# Substitutions in a nanobody against translation initiation factor SUI1

The target is a putative eukaryotic translation initiation factor SUI1.

Target sequence, numbered from 1 along the chain: MFFGFDTEGIKDPFKQIGSVDNGSSASRIVHIRNHQRNGRKSVTTVQGLEESLDLKKMVRALKKEFSCNGTIIAHAEHGSIIQLQGDKRQDVVKFLEREKLVTPDQIRIHGA

Starting nanobody, numbered the same way: QVQLQESGGGLVQAGGSLRLSCAVSGSFSSITDVDWYRQAPGKQRELVASLILGEGTEYADSVKGRFTITRDNAKNTVYLQMNSLKPEDTAVYYCHAEVIDISEDVRYYDYWGQGTQVTVSS

Here is the predicted structure of the unmutated complex.
């Protein structure tokens, strides 16, 4: 099946080519959590990003900009989740807003 | 849920090498970190090597340059290559995994293997 009729995907550097953008950005909530771990650096998770986004490209950009380890965990029920080493909650918020991937009212920061 | 099984321990002469394996059954893709710990008799368990978020590596100062942690996703296995072994490396070595669970909220769980004995003779 061909994904997407979105000819505007090139304007968004993280939008996957050919993806279908059926969701309204206003209807999605992106959850950003920081998880403490015993004797280890914490991990920040980013959950709820649109499936139309190229999260592999996004994770590469986040790792470079924040100079941290990071990966993607895929789940059938909850979608893909980005993991970043350390407490990157505020950095992720700034990134998402700067890249115009979400509006501020779509972001929920947890774990404070 | 995951289960961890270490193997590859044994008796080796000082200066020798061993490769420990940690075979993972269950949800290998949900693993955030895999670590090797060791515990010598009468001592506290200490972190030896970590594979962080599938890509980062960290090592205790006492093993840097001698030990290497790697993974093989096709075999669901993490390895600890131990070179230039010393008598002070003698310990039970434990594989440890931290696993993300997002069934409700995002949570992390720790799983431990049973341990494998490494004995380095002088």
């Amino acid at each position: 099946m061909f994904f997407g009729f979105d000819t505007e995907g090139i304007k968004d550097p993280f939008k996957q080519i050919g993806s279908v953008d059926n969701g309204s950005s206003a209807s999605r909530i992106v959850h950003i959590r920081n998880h403490q771990r015993n004797g280890r650096k914490s991990v920040t998770t980013v959950q709820g990003l649109e499936e139309s986004l190229d999260l592999k490209k996004m994770v590469r950009a986040l790792k470079k900009e924040f100079s941290c380890n990071g990966t993607i965990i895929a789940h059938a029920e909850h979608g893909s989740i980005i993991q970043l080493q350390g407490d990157k909650r505020q950095d992720v918020v700034k990134f998402l807003e700067r890249e115009k991937l979400v509006t501020p009212d779509q972001i929920r920061i947890h774990g404070a | 849920q995951v289960q961890l099984q270490e193997s590859g321990g044994g008796l080796v002469q000082a200066g020798g090498s061993l490769r420990l394996s940690c075979a993972v059954s269950g949800s290998f893709s949900s693993i955030t970190d895999v670590d090797w710990y060791r515990q010598a008799p009468g001592k506290q368990r200490e972190l030896v090597a970590s594979l962080i978020l599938g890509e980062g590596t960290e090592y205790a100062d006492s093993v840097k340059g001698r030990f290497t942690i790697t993974r093989d996703n096709a075999k669901n296995t993490v390895y600890l290559q131990m070179n230039s072994l010393k008598p002070e490396d003698t310990a039970v070595y434990y594989c440890h995994a931290e696993v993300i669970d997002i069934s409700e909220d995002v949570r992390y769980y720790d799983y431990w293997g049973q341990g494998t004995q490494v004995t380095v003779s002088s």

All structures and all judgments of better or worse binding here come from a structure prediction model; nothing has been tested in the lab.

## I52L/D105Y

The first design changes two binder residues: I52 in CDR2 becomes leucine, and D105 in CDR3 becomes tyrosine. Should I52L/D105Y be adopted, the target is predicted to be held much more weakly, so the starting nanobody remains the parent. In the parent, I52 only grazes the target's N69 and Q85, and D105 only grazes the target's R33. The model does not settle on a placement for the new side chains, and the slight contacts they replace do not explain so large a loss. Nor can the loss be assigned to either substitution.

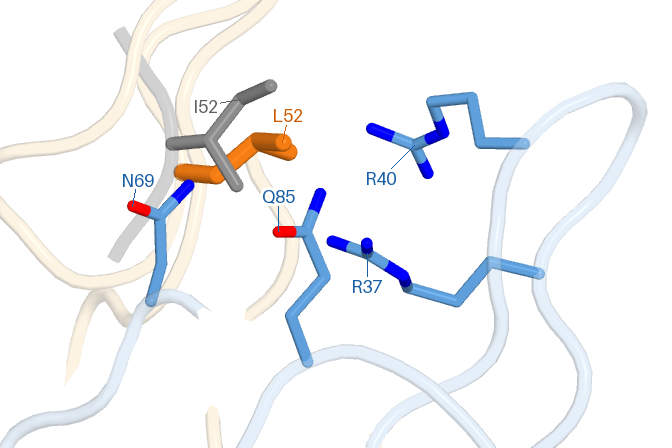
I52L in close-up, with the old side chain gray, the new one orange and target residues R37, R40, N69 and Q85 blue. Each close-up shows one of several predicted models, with close polar atoms joined by dashes; some don't hold up in repeat predictions, and the text doesn't count them.

## S50G/S103T

This design pairs S50G in CDR2 with S103T in CDR3. If S50G/S103T is made, binding to the target is likely to be poorer, by the model's estimate, and the parent stays unchanged. S50 has no lasting contact with the target beforehand, while S103 lightly touches the target's H78, a loop residue. Neither replacement is placed reliably. Threonine is bulkier than serine, which may matter near H78, but the paired design cannot show which substitution does the harm.

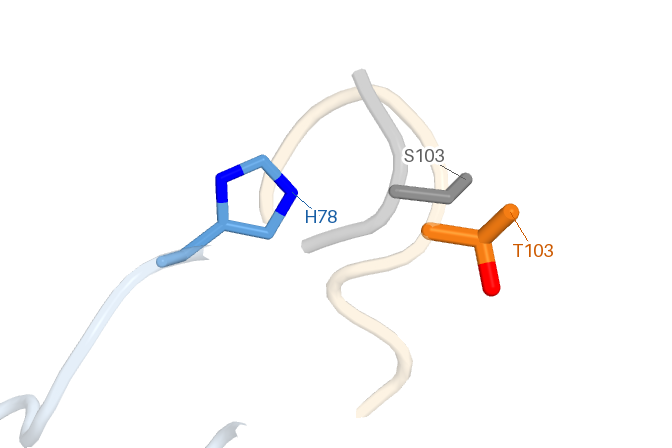
S103T in close-up, with the target's H78.

## T32A

Here a single CDR1 residue changes, from threonine to the smaller, nonpolar alanine. Per the model, T32A probably does not alter affinity for the target, and the parent is kept. T32 hydrogen-bonds to the target's Q83, a strand residue; A32 can only brush against it. Elsewhere, the binder's I52 now rests against the target's N69. That new contact may offset the lost hydrogen bond, which in any case does not seem essential.

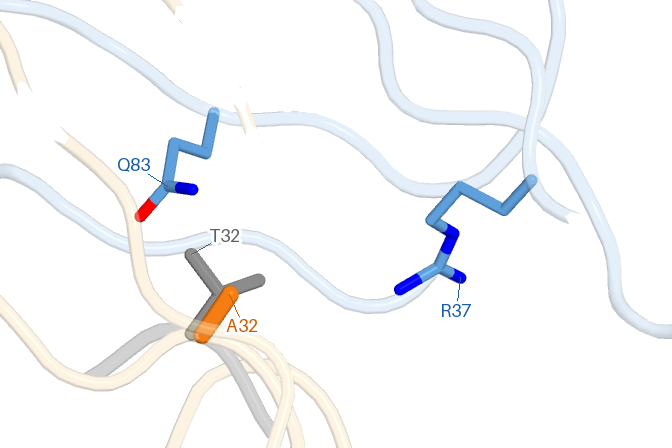
T32A in close-up, with target residues R37 and Q83.

## S103G/E104P

Two neighbors in CDR3 change together: S103 to glycine and E104 to proline. So, the S103G/E104P variant versus the parent: the variant is predicted to bind tighter, and it becomes the new parent. Before, S103 grazes the target's H78 and E104 has no steady partner. Afterward, the backbone of G103 hydrogen-bonds to the target's Q47, and the backbone of P104 does the same with the target's R33, while the proline ring lies against H78. The binder's T32 loses its hydrogen bond to Q83, a loss T32A has already suggested is affordable. Glycine has no side chain, which may let this part of the loop sit closer to the target, though the two substitutions are not separated here.

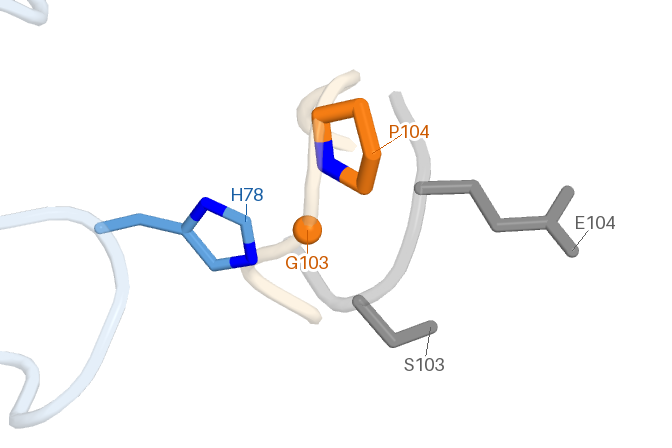
S103G and E104P in close-up, with the target's H78.

## D35E/E55D

Two acidic residues change length but keep their charge: D35 in CDR1 becomes the longer glutamate, and E55 in CDR2 becomes the shorter aspartate. Should D35E/E55D be adopted, the target is expected to be held more weakly, so the parent stands. D35 forms a salt bridge with the target's R40, and E35 finds no steady partner. E55 bridges the target's K63, lies against N69 and hydrogen-bonds to the backbone of G70; D55 keeps only the bridge to K63. The binder's D33 also loses its salt bridge with R40, although L53 gains contact with the target's V43. Since the charge is unchanged, side-chain length is the likely issue, at one position or both.

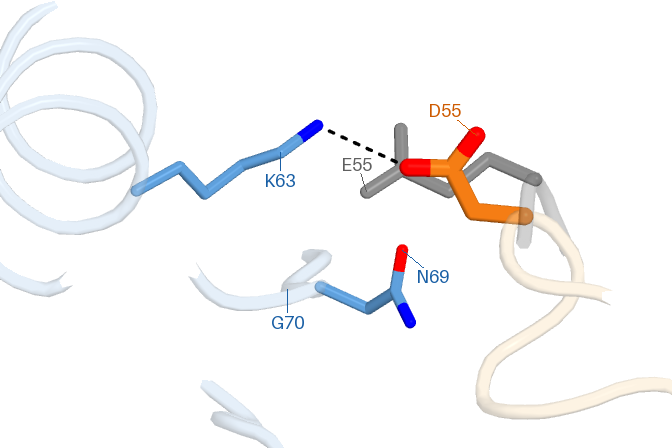
E55D in close-up, with target residues K63, N69 and G70.

## T32L

Position 32 in CDR1 is changed again, this time to leucine. If T32L is made, binding to the target is likely to be much poorer, according to the prediction, and the parent is retained. In this parent, T32 makes only light contact with the target's I73 and Q83. The model gives no dependable position for L32. Because the small, nonpolar alanine was tolerated here, leucine's size is a likelier culprit than its lack of polarity.

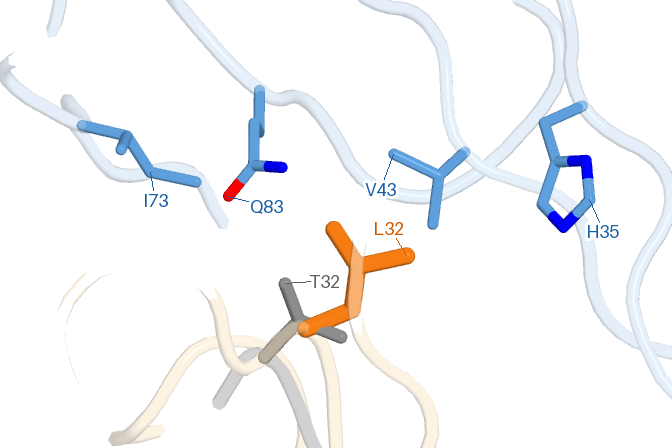
T32L in close-up, with target residues H35, V43, I73 and Q83.

## Y108H

In CDR3, the large aromatic Y108 becomes histidine. Per the model, Y108H probably lowers affinity for the target, and the parent does not change. Y108 lies across the target's strand residues H35, V43 and T45 and hydrogen-bonds to Q83. H108 keeps only H35. The whole pose shifts as well: the binder's I100 trades the target's I73 for H35 and V43, I102 trades H75 for T45, and P104 comes away from H78. Histidine's smaller ring probably cannot cover the same surface.

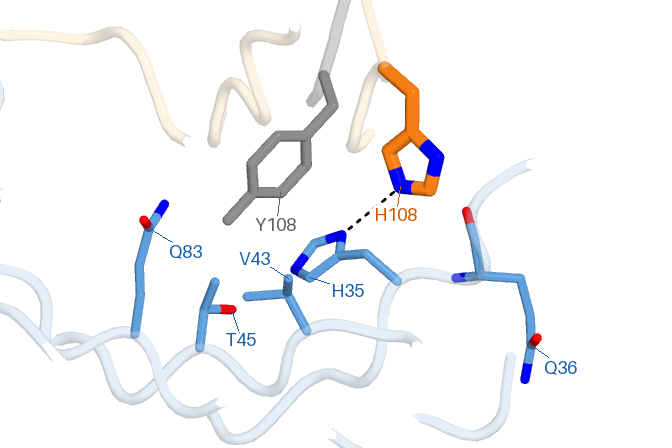
Y108H in close-up, with target residues H35, Q36, V43, T45 and Q83.

## I100F

I100, also in CDR3, becomes phenylalanine, a larger nonpolar residue. So, the I100F variant versus the parent: the variant is predicted to bind far more weakly, and it is not carried forward. I100 sits against the target's I73 and Q83. F100 still meets I73 and swaps Q83 for I81, so its own contacts look reasonable. The visible damage is nearby, where the binder's P104 leaves H78 and D105 loses its salt bridge with the target's R33. The extra bulk may be disturbing the rest of the loop.

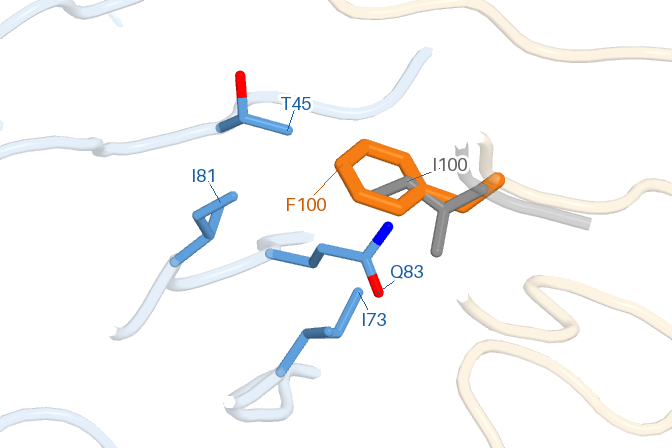
I100F in close-up, with target residues T45, I73, I81 and Q83.

## D35N/G103D

This design removes a charge in CDR1, with D35N, and adds one in CDR3, with G103D. Should D35N/G103D be adopted, the target is predicted to be held more weakly, leaving the parent in place. D35's salt bridge with the target's R40 fades to a light touch from N35. D103 lies against H78 but gives up the backbone hydrogen bond to Q47, and P104 loses H78. Two other binder acids, E98 and D110, gain salt bridges with R40, evidently without making up the difference. One likely cost is that D103 comes close to the target's E77, which is also negative, but the loss at D35 may contribute too.

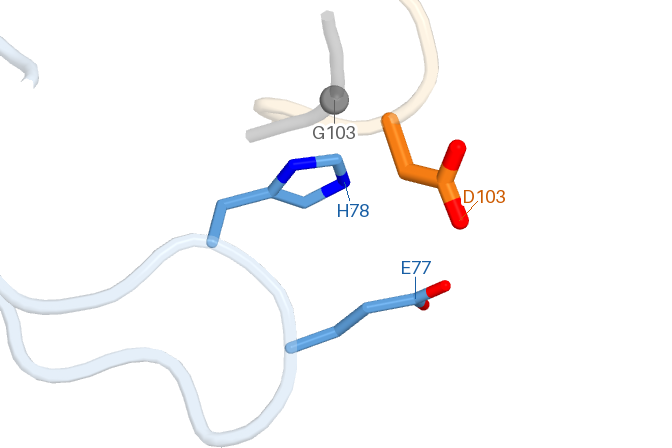
G103D in close-up, with target residues E77 and H78.

## I52L/G103T

I52L returns in CDR2, now joined by G103T in CDR3. If I52L/G103T is made, binding to the target is likely to be much poorer, as modelled, so the parent remains. I52 again only skims the target's N69 and Q85, whereas G103 holds Q47 through its backbone. Neither new side chain has a trustworthy placement. Threonine's added bulk at 103 is a plausible cause, but I52L could share the blame.

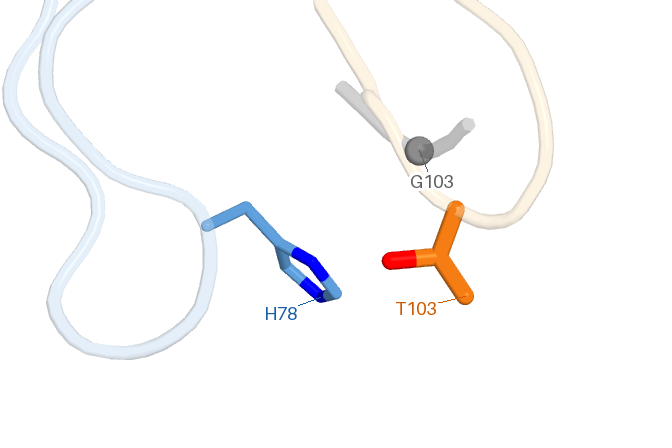
G103T in close-up, with the target's H78.

## G103A

Position 103 now changes alone, and by the smallest step available: glycine to alanine adds a single methyl group. Per the model, G103A probably lowers affinity for the target, and by a wide margin, so glycine stays in the parent. The backbone hydrogen bond to the target's Q47 disappears, leaving A103 in light contact with E77 and H78. Nearby, P104 loses its contact with H78 and D105 its salt bridge with R33. With no second substitution to confuse matters, the inference is firmer: there seems to be little room for a side chain here.

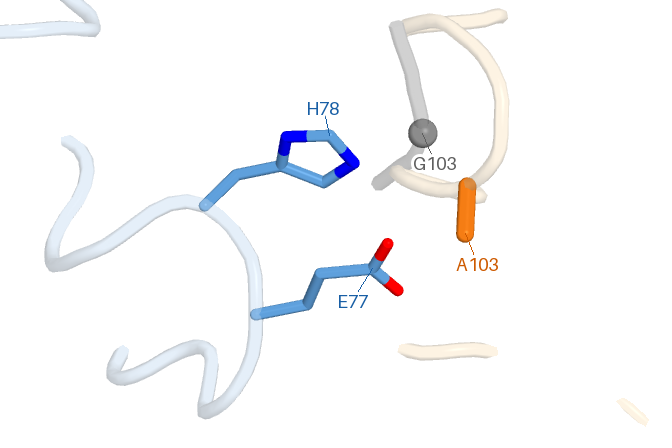
G103A in close-up, with target residues E77 and H78.

## E58K

E58, in CDR2, becomes lysine, reversing its charge. So, the E58K variant versus the parent: the variant is predicted to bind tighter, and it becomes the new parent. E58 grazes the target's Q85, while K58 has no lasting contact at all. The binder's L53 moves, giving up N69, Q83 and L84 for the target's nonpolar I73. These contacts do not account for the gain, which is best taken as a prediction without a clear cause.

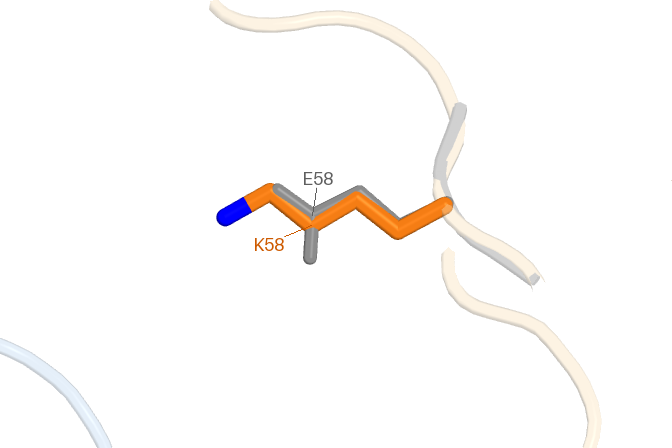
E58K in close-up, with the old binder laid onto the new pose and no target residue near enough to be drawn.

## S30A/E98R

S30 in CDR1 becomes alanine, and E98 in CDR3 becomes arginine, another reversal of charge. Should S30A/E98R be adopted, the target is predicted to be held more tightly, and the pair enters the parent. Position 30 lightly touches the target's I73 both before and after. E98 forms a salt bridge with the target's R37; R98 still lies against R37 and its side chain hydrogen-bonds to the backbone of Q36. Placing arginine beside arginine looks unfavorable, but the binder's E55 now forms a salt bridge with R37, which may balance the charges. S50 also gains a hydrogen bond to R40, while D33 loses some contact with that residue. Most of the visible change surrounds R98, yet S30A is not tested separately.

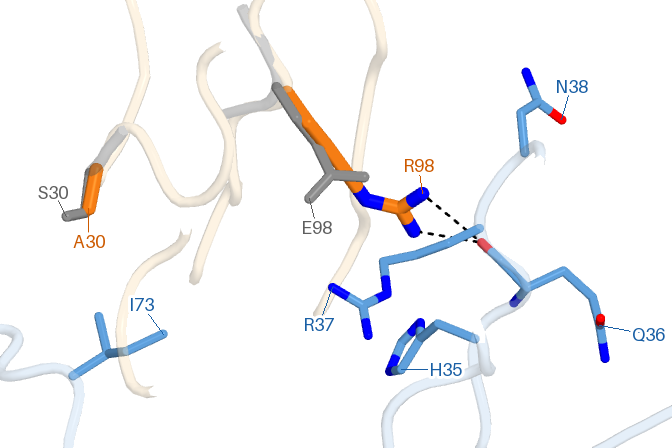
S30A and E98R in close-up, with target residues H35, Q36, R37, N38 and I73.

## Y108N

Y108 in CDR3 is replaced once more, by the small, polar asparagine. If Y108N is made, binding to the target is likely to be much poorer, the model suggests, and tyrosine is kept. Y108 again covers the target's H35, V43 and T45 and hydrogen-bonds to Q83. N108 has no reliable placement. It lacks an aromatic ring altogether, which probably leaves that surface uncovered.

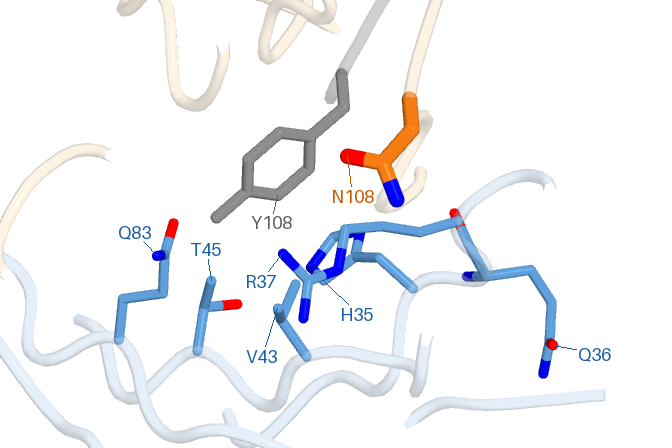
Y108N in close-up, with the variant laid onto the earlier design's pose and target residues H35, Q36, R37, V43, T45 and Q83.

## D105W

In CDR3, the acidic D105 becomes tryptophan. Per the model, D105W probably lowers affinity for the target substantially, and the parent is unchanged. D105 forms a salt bridge with the target's R33; W105 lies against R33 without that charge pairing. The binder gains contacts from S29 and D101 to the target's H75 and from P104 to H78, but I102 lets go of both I73 and H75. A large, uncharged ring appears to be a poor exchange for a small acid facing arginine.

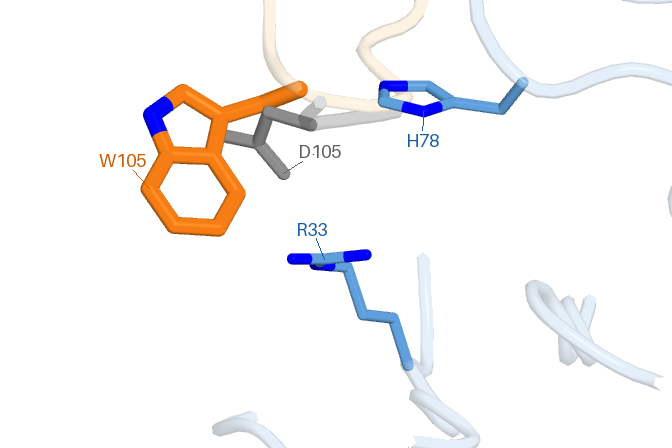
D105W in close-up, with target residues R33 and H78.

## I100S/P104Q

Two CDR3 residues become polar: I100 turns to serine and P104 to glutamine. So, the I100S/P104Q variant versus the parent: the variant is predicted to bind far more weakly, and it is set aside. I100 sits against the target's I73, while P104 lies against H78 and hydrogen-bonds to R33 through its backbone. Neither replacement is placed with any certainty. Serine offers little nonpolar surface to I73, a likely part of the loss, though P104Q may be equally costly.

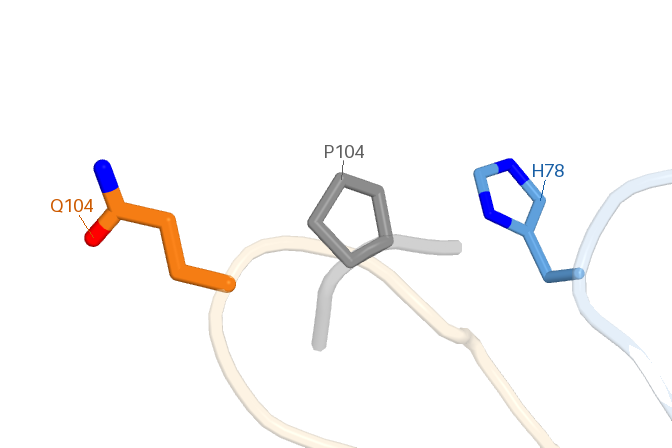
P104Q in close-up, with the variant laid onto the earlier design's pose and the target's H78.

## The final design

The overall best is the parent that emerges from S30A/E98R. It carries S30A, E58K, E98R, S103G and E104P, and is predicted to bind far better than the starting nanobody.

Final nanobody sequence: QVQLQESGGGLVQAGGSLRLSCAVSGSFSAITDVDWYRQAPGKQRELVASLILGEGTKYADSVKGRFTITRDNAKNTVYLQMNSLKPEDTAVYYCHARVIDIGPDVRYYDYWGQGTQVTVSS

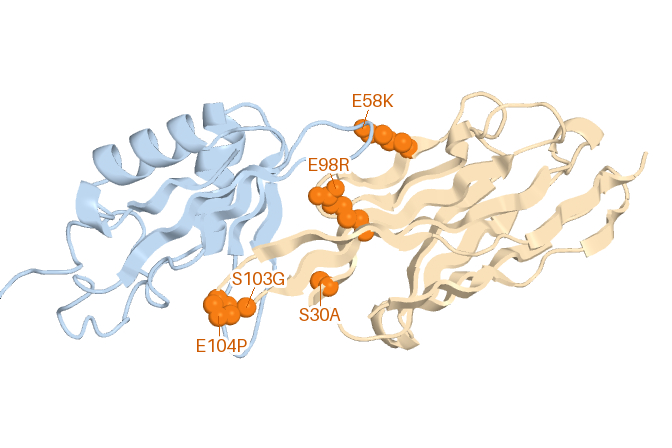
The whole final complex, with the target pale blue, the binder pale orange and the side chains that differ from the start shown as orange spheres.

## What this target wants from a binder

The predictions favor acids facing the target's basic loop. The binder's D33 and D35 pair with R40, D33 also reaches R37, and E55 joins them at R37 in the final design. Changing D35 or E55 coincides with weaker predicted binding, but always alongside another substitution. Arginine at 98 appears to suit the same loop, provided an acid such as E55 is nearby; its share of the gain is not separated from that of S30A.

Along the target's strands, the predictions favor nonpolar side chains of the right size. L53 and I100 meet I73, I102 reaches I73 and I81, and V106 lies among R33, H35, T45 and I81. Of these, only I100 is varied: phenylalanine alone is much worse, and serine is too, though paired with P104Q. Y108 calls for a full tyrosine, since both histidine and asparagine fall short.

The tip of CDR3 is the least forgiving region. Glycine is favored at 103, where alanine alone is costly and both threonine and aspartate appear only in weaker designs. Proline at 104 and aspartate at 105 complete the stretch, with aspartate answering R33.

What to avoid, then, is bulk at 32 or 103, aromatic residues at 105, and a smaller or non-aromatic residue at 108. Leucine at 52 is also suspect, though never tested alone. Lysine at 58 is favored for reasons the contacts do not reveal.